Client: My target is the PTS glucose transporter subunit IIABC from Erysipelotrichales, possibly just one domain of it. How does my starting nanobody sit on it?

Target: MDFKVNTRVKEVGSDAIGFVKENMILFFGDMAPEDLRQYCFILNSHELYEEIQSGDLLSIDGYVYTIEEVGSVANENFKNLGHITLHFQYDESEILGGSIYLKEPLTHELHKDSIIAVKSASMQDKS

Starting design: EVQLVESGGGLVQAGGSLRLSCVASGITDGSNTLAWYRQPPGNERDWVATILPKLELYADSVKGRFTVSRDNAKNTLYLQMNSLEPEDTATYYCWDVDYNIWGQGTLVTVSS

In silico complex, binder last:
């Protein structure tokens, strides 16, 4: 079973949950500037084992979401800073470079130690 | 390649206003997270403001006086600075967090 991303939430910024009402989640690595950390879910690691692509599956604590679009610098930004913005319930608006867009609405509440993973849909189907 | 260029800095009297611009070139997609920082003479770079798709964030020292905004069609980030104080004197930098690039800065000098 090959993960493109397999990490967990180390810290929940005091205002990070506020973005959930906007169908957004902000991730950042532990290098996040102090003033931005409070708006982010801080990841304990941001290893990118393989490039994230449209059609991949994102799982948060086992809840699965379909990646519809991947911004042109989302992979690079995640790899370098652990920073990426998830937009749930994608409505075909223009995409942003540091963002990933998901088909389904966010239905699960993230917390400290939530597990975040990305896999290819074809590998998931065959296991 | 992707570049950011700040402009609009200058000399202004206390109580005055300036509008800074940060124009991005070479960008394929727009950016999710953009920020303004400033470096006062002889000091470290301090955060000023950040703009996200649905939120604008400000350092306490500039709340109510500064407004960050963006024009996605022009790939331009703005900082409207009102009620300027001598303590706002600094070189102002924009940071595109998505592309992880900084501009070269524009100097703002506020005279008493």
């Amino acid at each position: 079973m090959d993960f493109k991303v397999n990490t967990r939430v180390k810290e929940v910024g005091s205002d990070a949950i506020g973005f959930v009402k906007e169908n957004m989640i902000l991730f950042f690595g532990d290098m996040a500037p102090e003033d931005l950390r409070q708006y982010c879910f801080i990841l304990n690691s941001h290893e990118l084992y393989e490039e994230i692509q449209s059609g991949d599956l994102l799982s948060i604590d086992g809840y699965v979401y379909t990646i519809e679009e991947v911004g042109s610098v989302a992979n690079e930004n995640f790899k370098n800073l652990g920073h990426i913005t998830l937009h749930f319930q994608y409505d075909e608006s223009e995409i942003l470079g540091g963002s990933i867009y998901l088909k389904e609405p966010l239905t699960h509440e993230l917390h400290k130690d939530s597990i975040i993973a990305v896999k290819s849909a074809s590998m998931q189907d065959k296991s | 390649e992707v570049q950011l260029v700040e402009s609009g800095g200058g000399l202004v009297q206390a109580g005055g206003s300036l509008r800074l611009s940060c124009v991005a070139s070479g960008i394929t997609d727009g950016s999710n997270t953009l920020a303004w920082y400033r470096q006062p003479p002889g000091n470290e770079r301090d955060w000023v403001a950040t703009i996200l798709p649905k939120l604008e964030l400000y350092a306490d020292s500039v709340k109510g006086r500064f407004t960050v905004s963006r024009d996605n069609a022009k790939n331009t980030l703005y900082l409207q600075m009102n009620s300027l104080e001598p303590e706002d004197t600094a070189t102002y930098y924009c940071w595109d967090v998505d592309y992880n690039i900084w501009g070269q800065g524009t100097l703002v000098t506020v005279s008493s």

Consultant: All three binding loops touch it. The structures and the effects on binding are computed, not measured. Numbering runs sequentially along each chain, without an antibody scheme.

In the binder's CDR1, Asp29, Gly30, Asn32 and Thr33 hydrogen bond to target Ser72, Gly97, Thr85 and His83, respectively. CDR2 lies against target Phe19, Met24, Leu26 and Tyr39, while binder Lys54 forms a salt bridge with target Glu22. CDR3 meets target residues including Phe28, Val73, Asn77 and Leu81, and the binder's framework Trp47 rests on target Asp35.

Client: What happens on changing binder asparagine 32 to leucine?

Consultant: The design is predicted to bind better and becomes the parent sequence, on which further mutations are made. Leu32 gives up the hydrogen bond to target Thr85, stays against Thr85 and Leu96, and newly reaches Leu26. Between those target leucines, nonpolar packing is probably worth more than the lost bond. Binder Tyr99 also gains a hydrogen bond to target Ser72.

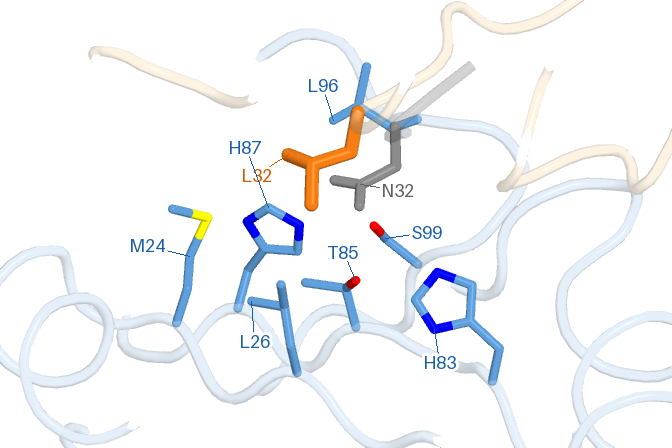
Asparagine 32 to leucine, with the old side chain gray, the new one orange, and target residues including Leu26, Thr85 and Leu96 blue. The close-ups each come from a single predicted structure, whose polar contacts are dashed; some don't hold up in repeat predictions, and the text doesn't count them.

Client: And aspartate 98 to glutamine, in CDR3?

Consultant: It ranks far lower. Binder Asp98 lies against target Gly98 and hydrogen bonds through its backbone to target Asn77. The glutamine design has no reliable placement on the target, so its contacts are unknown. Lost charge, added length or both could be responsible.

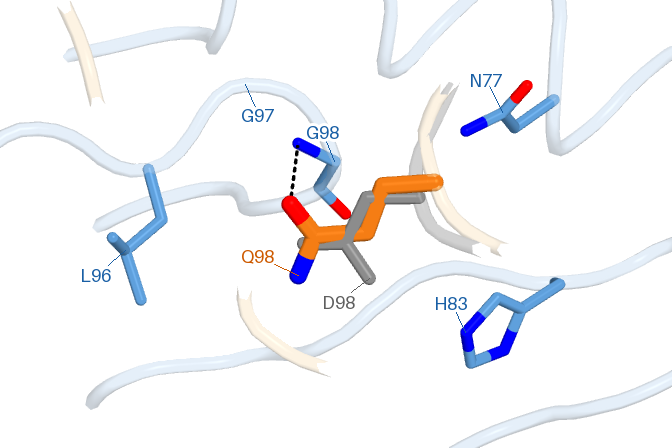
Aspartate 98 to glutamine, near target Asn77, His83 and Gly98.

Client: What about aspartate 98 to glutamate?

Consultant: The modelled interface deteriorates, though less than with glutamine. Glu98 keeps the aspartate's contacts and adds a hydrogen bond to the backbone of target Gly98, but binder Val97 loses touch with target His83. Taken together, these designs suggest that negative charge helps here and the shorter acid fits best. Asp98 stays.

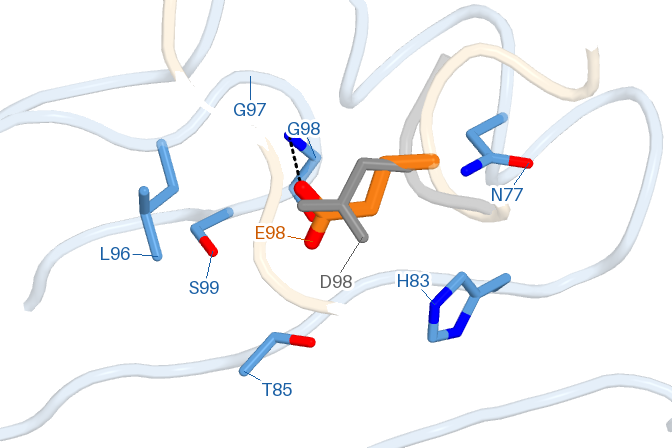
Aspartate 98 to glutamate, with target Asn77, His83, Thr85 and Gly98.

Client: How does asparagine 100 to methionine fare?

Consultant: It is predicted to bind far worse. In the parent sequence, this CDR3 asparagine rests on Leu81 in a target helix. Methionine might seem a natural partner for leucine, but no dependable complex emerges. Its longer side chain may be hard to accommodate.

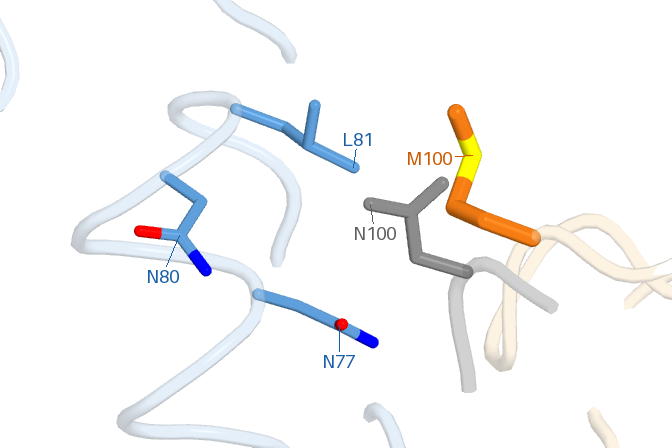
Asparagine 100 to methionine, beside target Asn77, Asn80 and Leu81.

Client: Back in CDR1, what does aspartate 29 to glutamate do?

Consultant: The modelled interface improves greatly. Glu29 retains the hydrogen bonding to target Ser72, including its backbone, and the packing against target Ile95, Leu96 and Gly97. It now also fits against target Gly71 and Ser72, although binder Tyr99 loses its bond to that serine. The extra methylene probably lets the same acidic group settle more snugly between these loops. The parent sequence now carries Glu29 and Leu32.

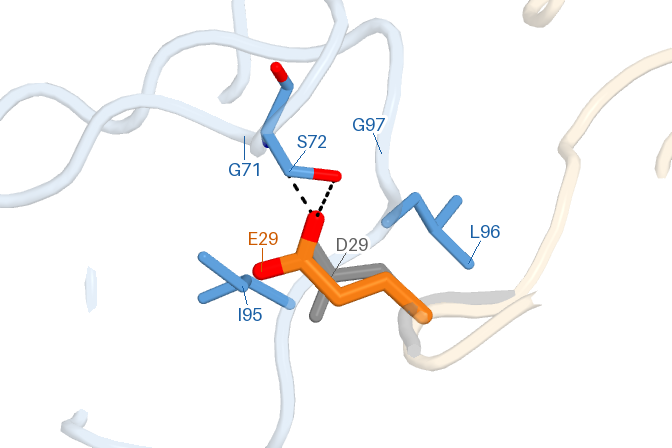
Aspartate 29 to glutamate, among target Gly71, Ser72, Ile95, Leu96 and Gly97.

Client: What about leucine 52 to isoleucine, in CDR2?

Consultant: That design ranks lower, so Leu52 stays. Leucine touches target Phe19 and Leu36, whereas isoleucine reaches only Phe19. Binder Leu55 gains contact with target Phe19, but binder Thr33 comes away from target Leu36. Branching closer to the backbone seems to cover this hydrophobic patch less well.

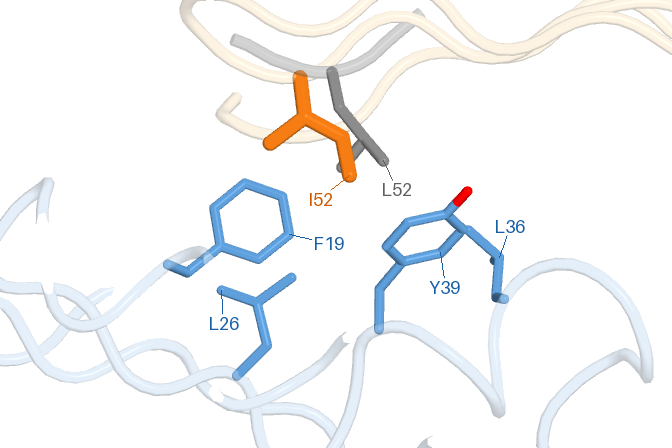
Leucine 52 to isoleucine, with target Phe19, Leu26, Leu36 and Tyr39.

Client: And threonine 33 to valine, in CDR1?

Consultant: Predicted binding is about the same. Either side chain leans on target Leu36, and binder Leu32 picks up a contact with target Met24. Valine has nearly threonine's shape, so the hydroxyl appears dispensable. The parent sequence keeps Thr33.

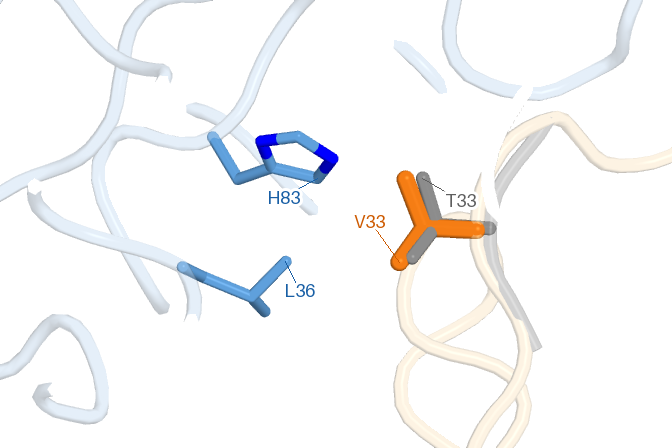
Threonine 33 to valine, near target Leu36 and His83.

Client: What comes of valine 97 to isoleucine, in CDR3?

Consultant: It is predicted to bind worse and is not kept. Both residues sit against target Phe28, Leu36 and His83, with a backbone hydrogen bond to target Asn77. The contacts do not explain the difference, though the added carbon may crowd the site.

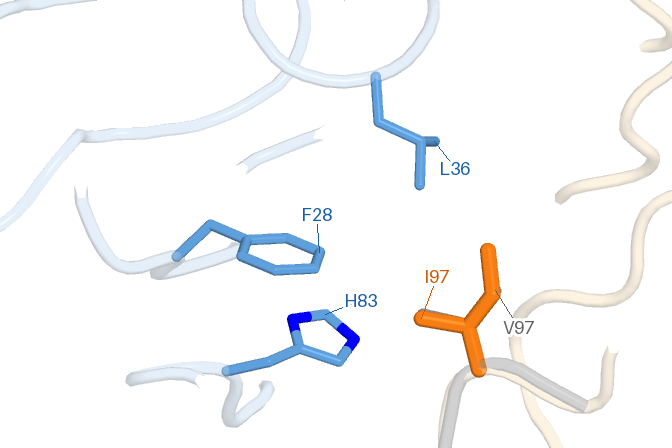
Valine 97 to isoleucine, among target Phe28, Leu36 and His83.

Client: In the same loop, how about tyrosine 99 to glutamate?

Consultant: The modelled interface deteriorates sharply. Binder Tyr99 lies against target Val73 and Gly97, and with glutamate the nanobody cannot be placed with any certainty. A flexible, charged side chain is probably a poor substitute for a broad ring on that surface.

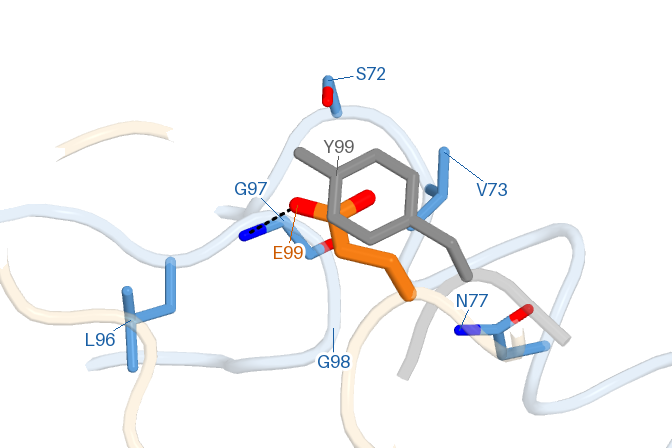
Tyrosine 99 to glutamate, near target Ser72, Val73, Asn77 and Gly97.

Client: And tyrosine 99 to asparagine?

Consultant: This also ranks far lower, with no trustworthy arrangement to inspect. Asparagine is neutral, so unwanted charge cannot account for both results. Losing the ring's packing against target Val73 and Gly97 is a likelier shared cause. Tyr99 stays.

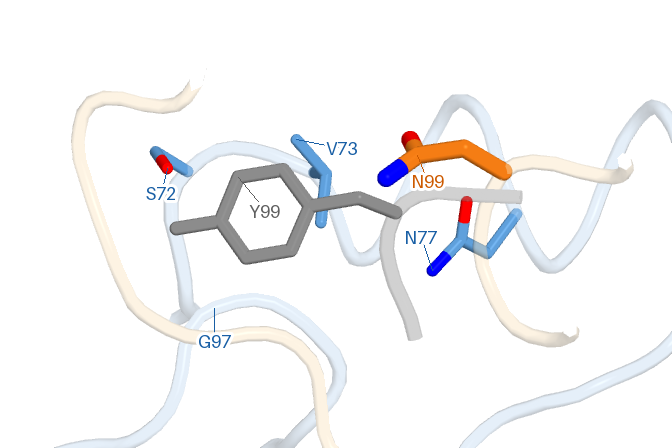
Tyrosine 99 to asparagine, with target Ser72, Val73, Asn77 and Gly97.

Client: What does leucine 57 to isoleucine do in CDR2?

Consultant: The modelled interface is essentially unchanged. Each isomer rests against target Tyr39, suggesting that this contact is less sensitive to branching than the one at binder position 52. Leu57 is retained.

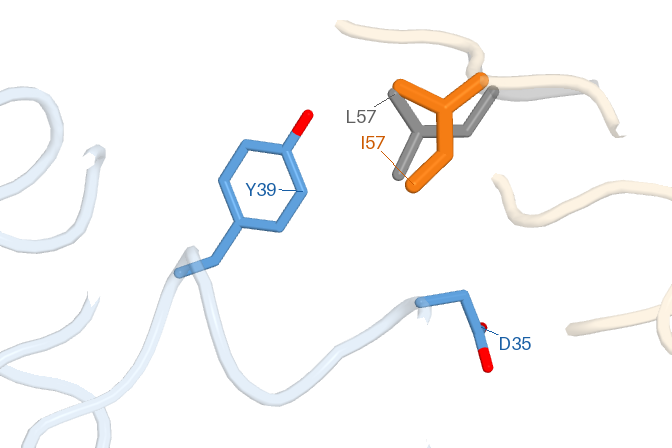
Leucine 57 to isoleucine, beside target Asp35 and Tyr39.

Client: How about asparagine 100 to serine, in CDR3?

Consultant: The design is predicted to bind worse. Where asparagine packs against target Leu81, serine only grazes Leu81 and Asn77. With methionine also disfavored, the position seems to suit a polar side chain of intermediate size, and Asn100 remains.

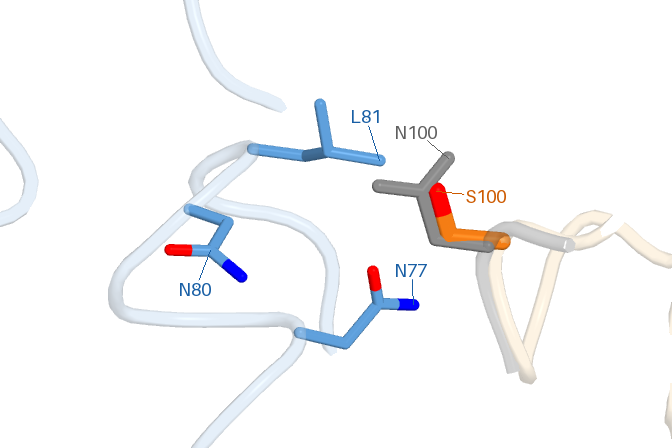
Asparagine 100 to serine, near target Asn77, Asn80 and Leu81.

Client: And leucine 34 to glutamine, in CDR1?

Consultant: It ranks about level with the parent sequence and is not carried forward. Neither residue makes a consistent contact with the target, which probably explains the indifference. That says little about whether the nanobody's own fold would tolerate the polar replacement.

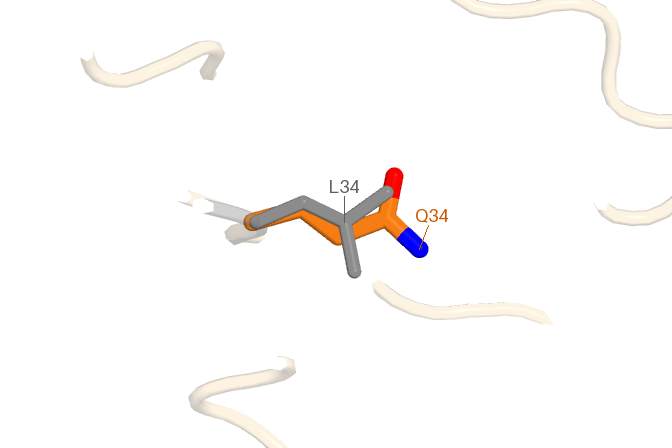
Leucine 34 to glutamine, with no target residue close enough to be drawn.

Client: What happens with glutamate 29 to tyrosine?

Consultant: It is predicted to bind much worse, so Glu29 stays. The glutamate hydrogen bonds to target Ser72 while fitting against Gly71 and the loop from Ile95 to Gly97. The tyrosine design finds no convincing position on the target. A bulky, neutral ring presumably cannot reproduce what either acid does here.

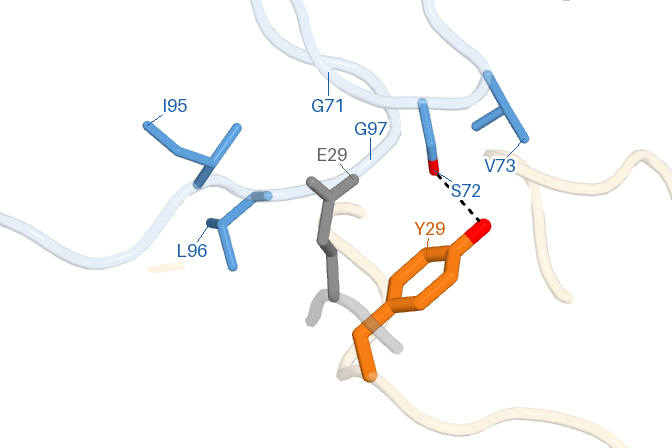
Glutamate 29 to tyrosine, among target Gly71, Ser72, Ile95, Leu96 and Gly97.

Client: What about tyrosine 99 to leucine, in CDR3?

Consultant: The design ranks far lower, and its binding geometry is uncertain. Leucine is hydrophobic, yet apparently cannot replace tyrosine against target Val73 and Gly97. Acidic, neutral polar and aliphatic replacements all suffer, which points to the ring's size and shape, although none separates the ring from its hydroxyl.

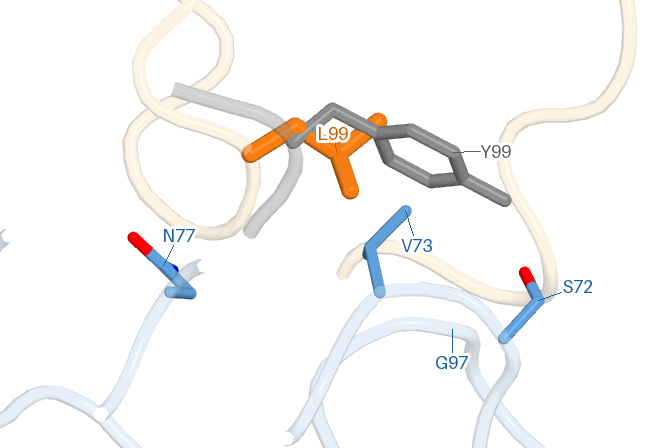
Tyrosine 99 to leucine, laid onto the parent sequence's pose beside target Ser72, Val73, Asn77 and Gly97.

Client: And leucine 32 to serine, in CDR1?

Consultant: The modelled interface deteriorates severely. Ser32 hydrogen bonds to target Thr85 and still touches Leu96, but loses the packing against Leu26 and Thr85. Binder Glu29 and Thr33 lose contact with target Leu96 and Leu36, respectively, and binder Lys54 loses its salt bridge. New contacts from binder Leu52, Leu55 and Asp98 do not compensate. As with the original asparagine, a polar bond here seems a poor trade for hydrophobic bulk, so Leu32 stays.

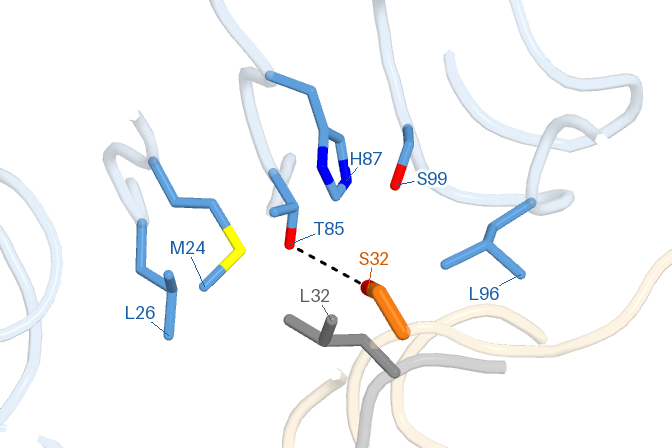
Leucine 32 to serine, with target Met24, Leu26, Thr85 and Leu96.

Client: Next door, what does serine 31 to leucine do?

Consultant: It is predicted to bind far worse. Binder Ser31 only brushes target Leu96, yet the leucine design yields no well-defined complex. So slight a contact does not explain the loss; perhaps the loop needs a small or polar residue to hold its shape.

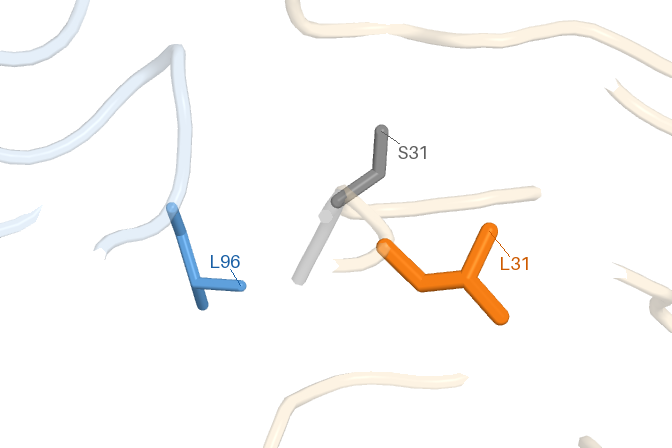
Serine 31 to leucine, near target Leu96.

Client: Which design ranks highest overall?

Consultant: The one combining aspartate 29 to glutamate with asparagine 32 to leucine. It is predicted to bind far better than the starting design, and its interface is modelled with confidence.

Final design: EVQLVESGGGLVQAGGSLRLSCVASGITEGSLTLAWYRQPPGNERDWVATILPKLELYADSVKGRFTVSRDNAKNTLYLQMNSLEPEDTATYYCWDVDYNIWGQGTLVTVSS

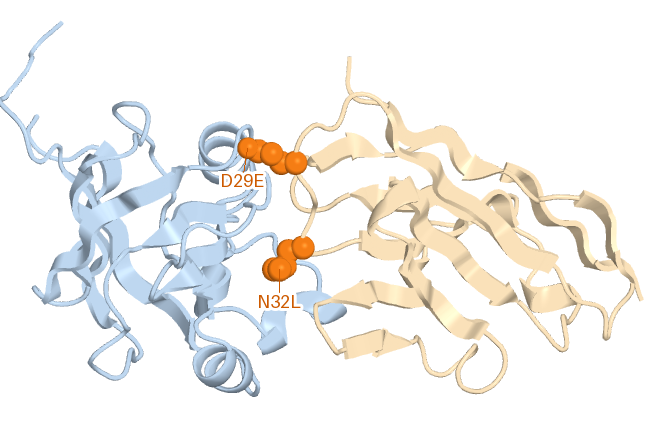
The whole final complex, with the target pale blue, the binder pale orange, and the changed binder side chains Glu29 and Leu32 as orange spheres.

Client: So what does this target want from a binder?

Consultant: In CDR1, the predictions favor glutamate at position 29, hydrogen bonding to target Ser72 and packing against the neighboring loops, and hydrophobic leucine at 32, spanning target Leu26, Thr85 and Leu96. In CDR3, they favor compact Val97 against target Phe28, Leu36 and His83, the short acid Asp98 by target Gly98, aromatic Tyr99 over target Val73 and Gly97, and midsized Asn100 on target Leu81. In CDR2, Leu52 appears well shaped to bridge target Phe19 and Leu36.

The final model also has binder Gly30 bonded backbone to backbone with target Gly97, binder Lys54 paired with target Glu22, and binder Tyr37, Trp47 and Thr50 hydrogen bonded to target Asp35, though no mutation tests their importance. Binder positions 33, 34 and 57 each tolerate the replacement tried, without gain.

The predictions argue against putting a polar residue at binder position 32, adding a ring at 29 or bulk at 31, replacing Tyr99, lengthening or neutralizing Asp98, and resizing Asn100. Even isoleucine at 52 or 97 ranks lower, so this surface appears to reward exact side-chain shape as well as suitable chemistry.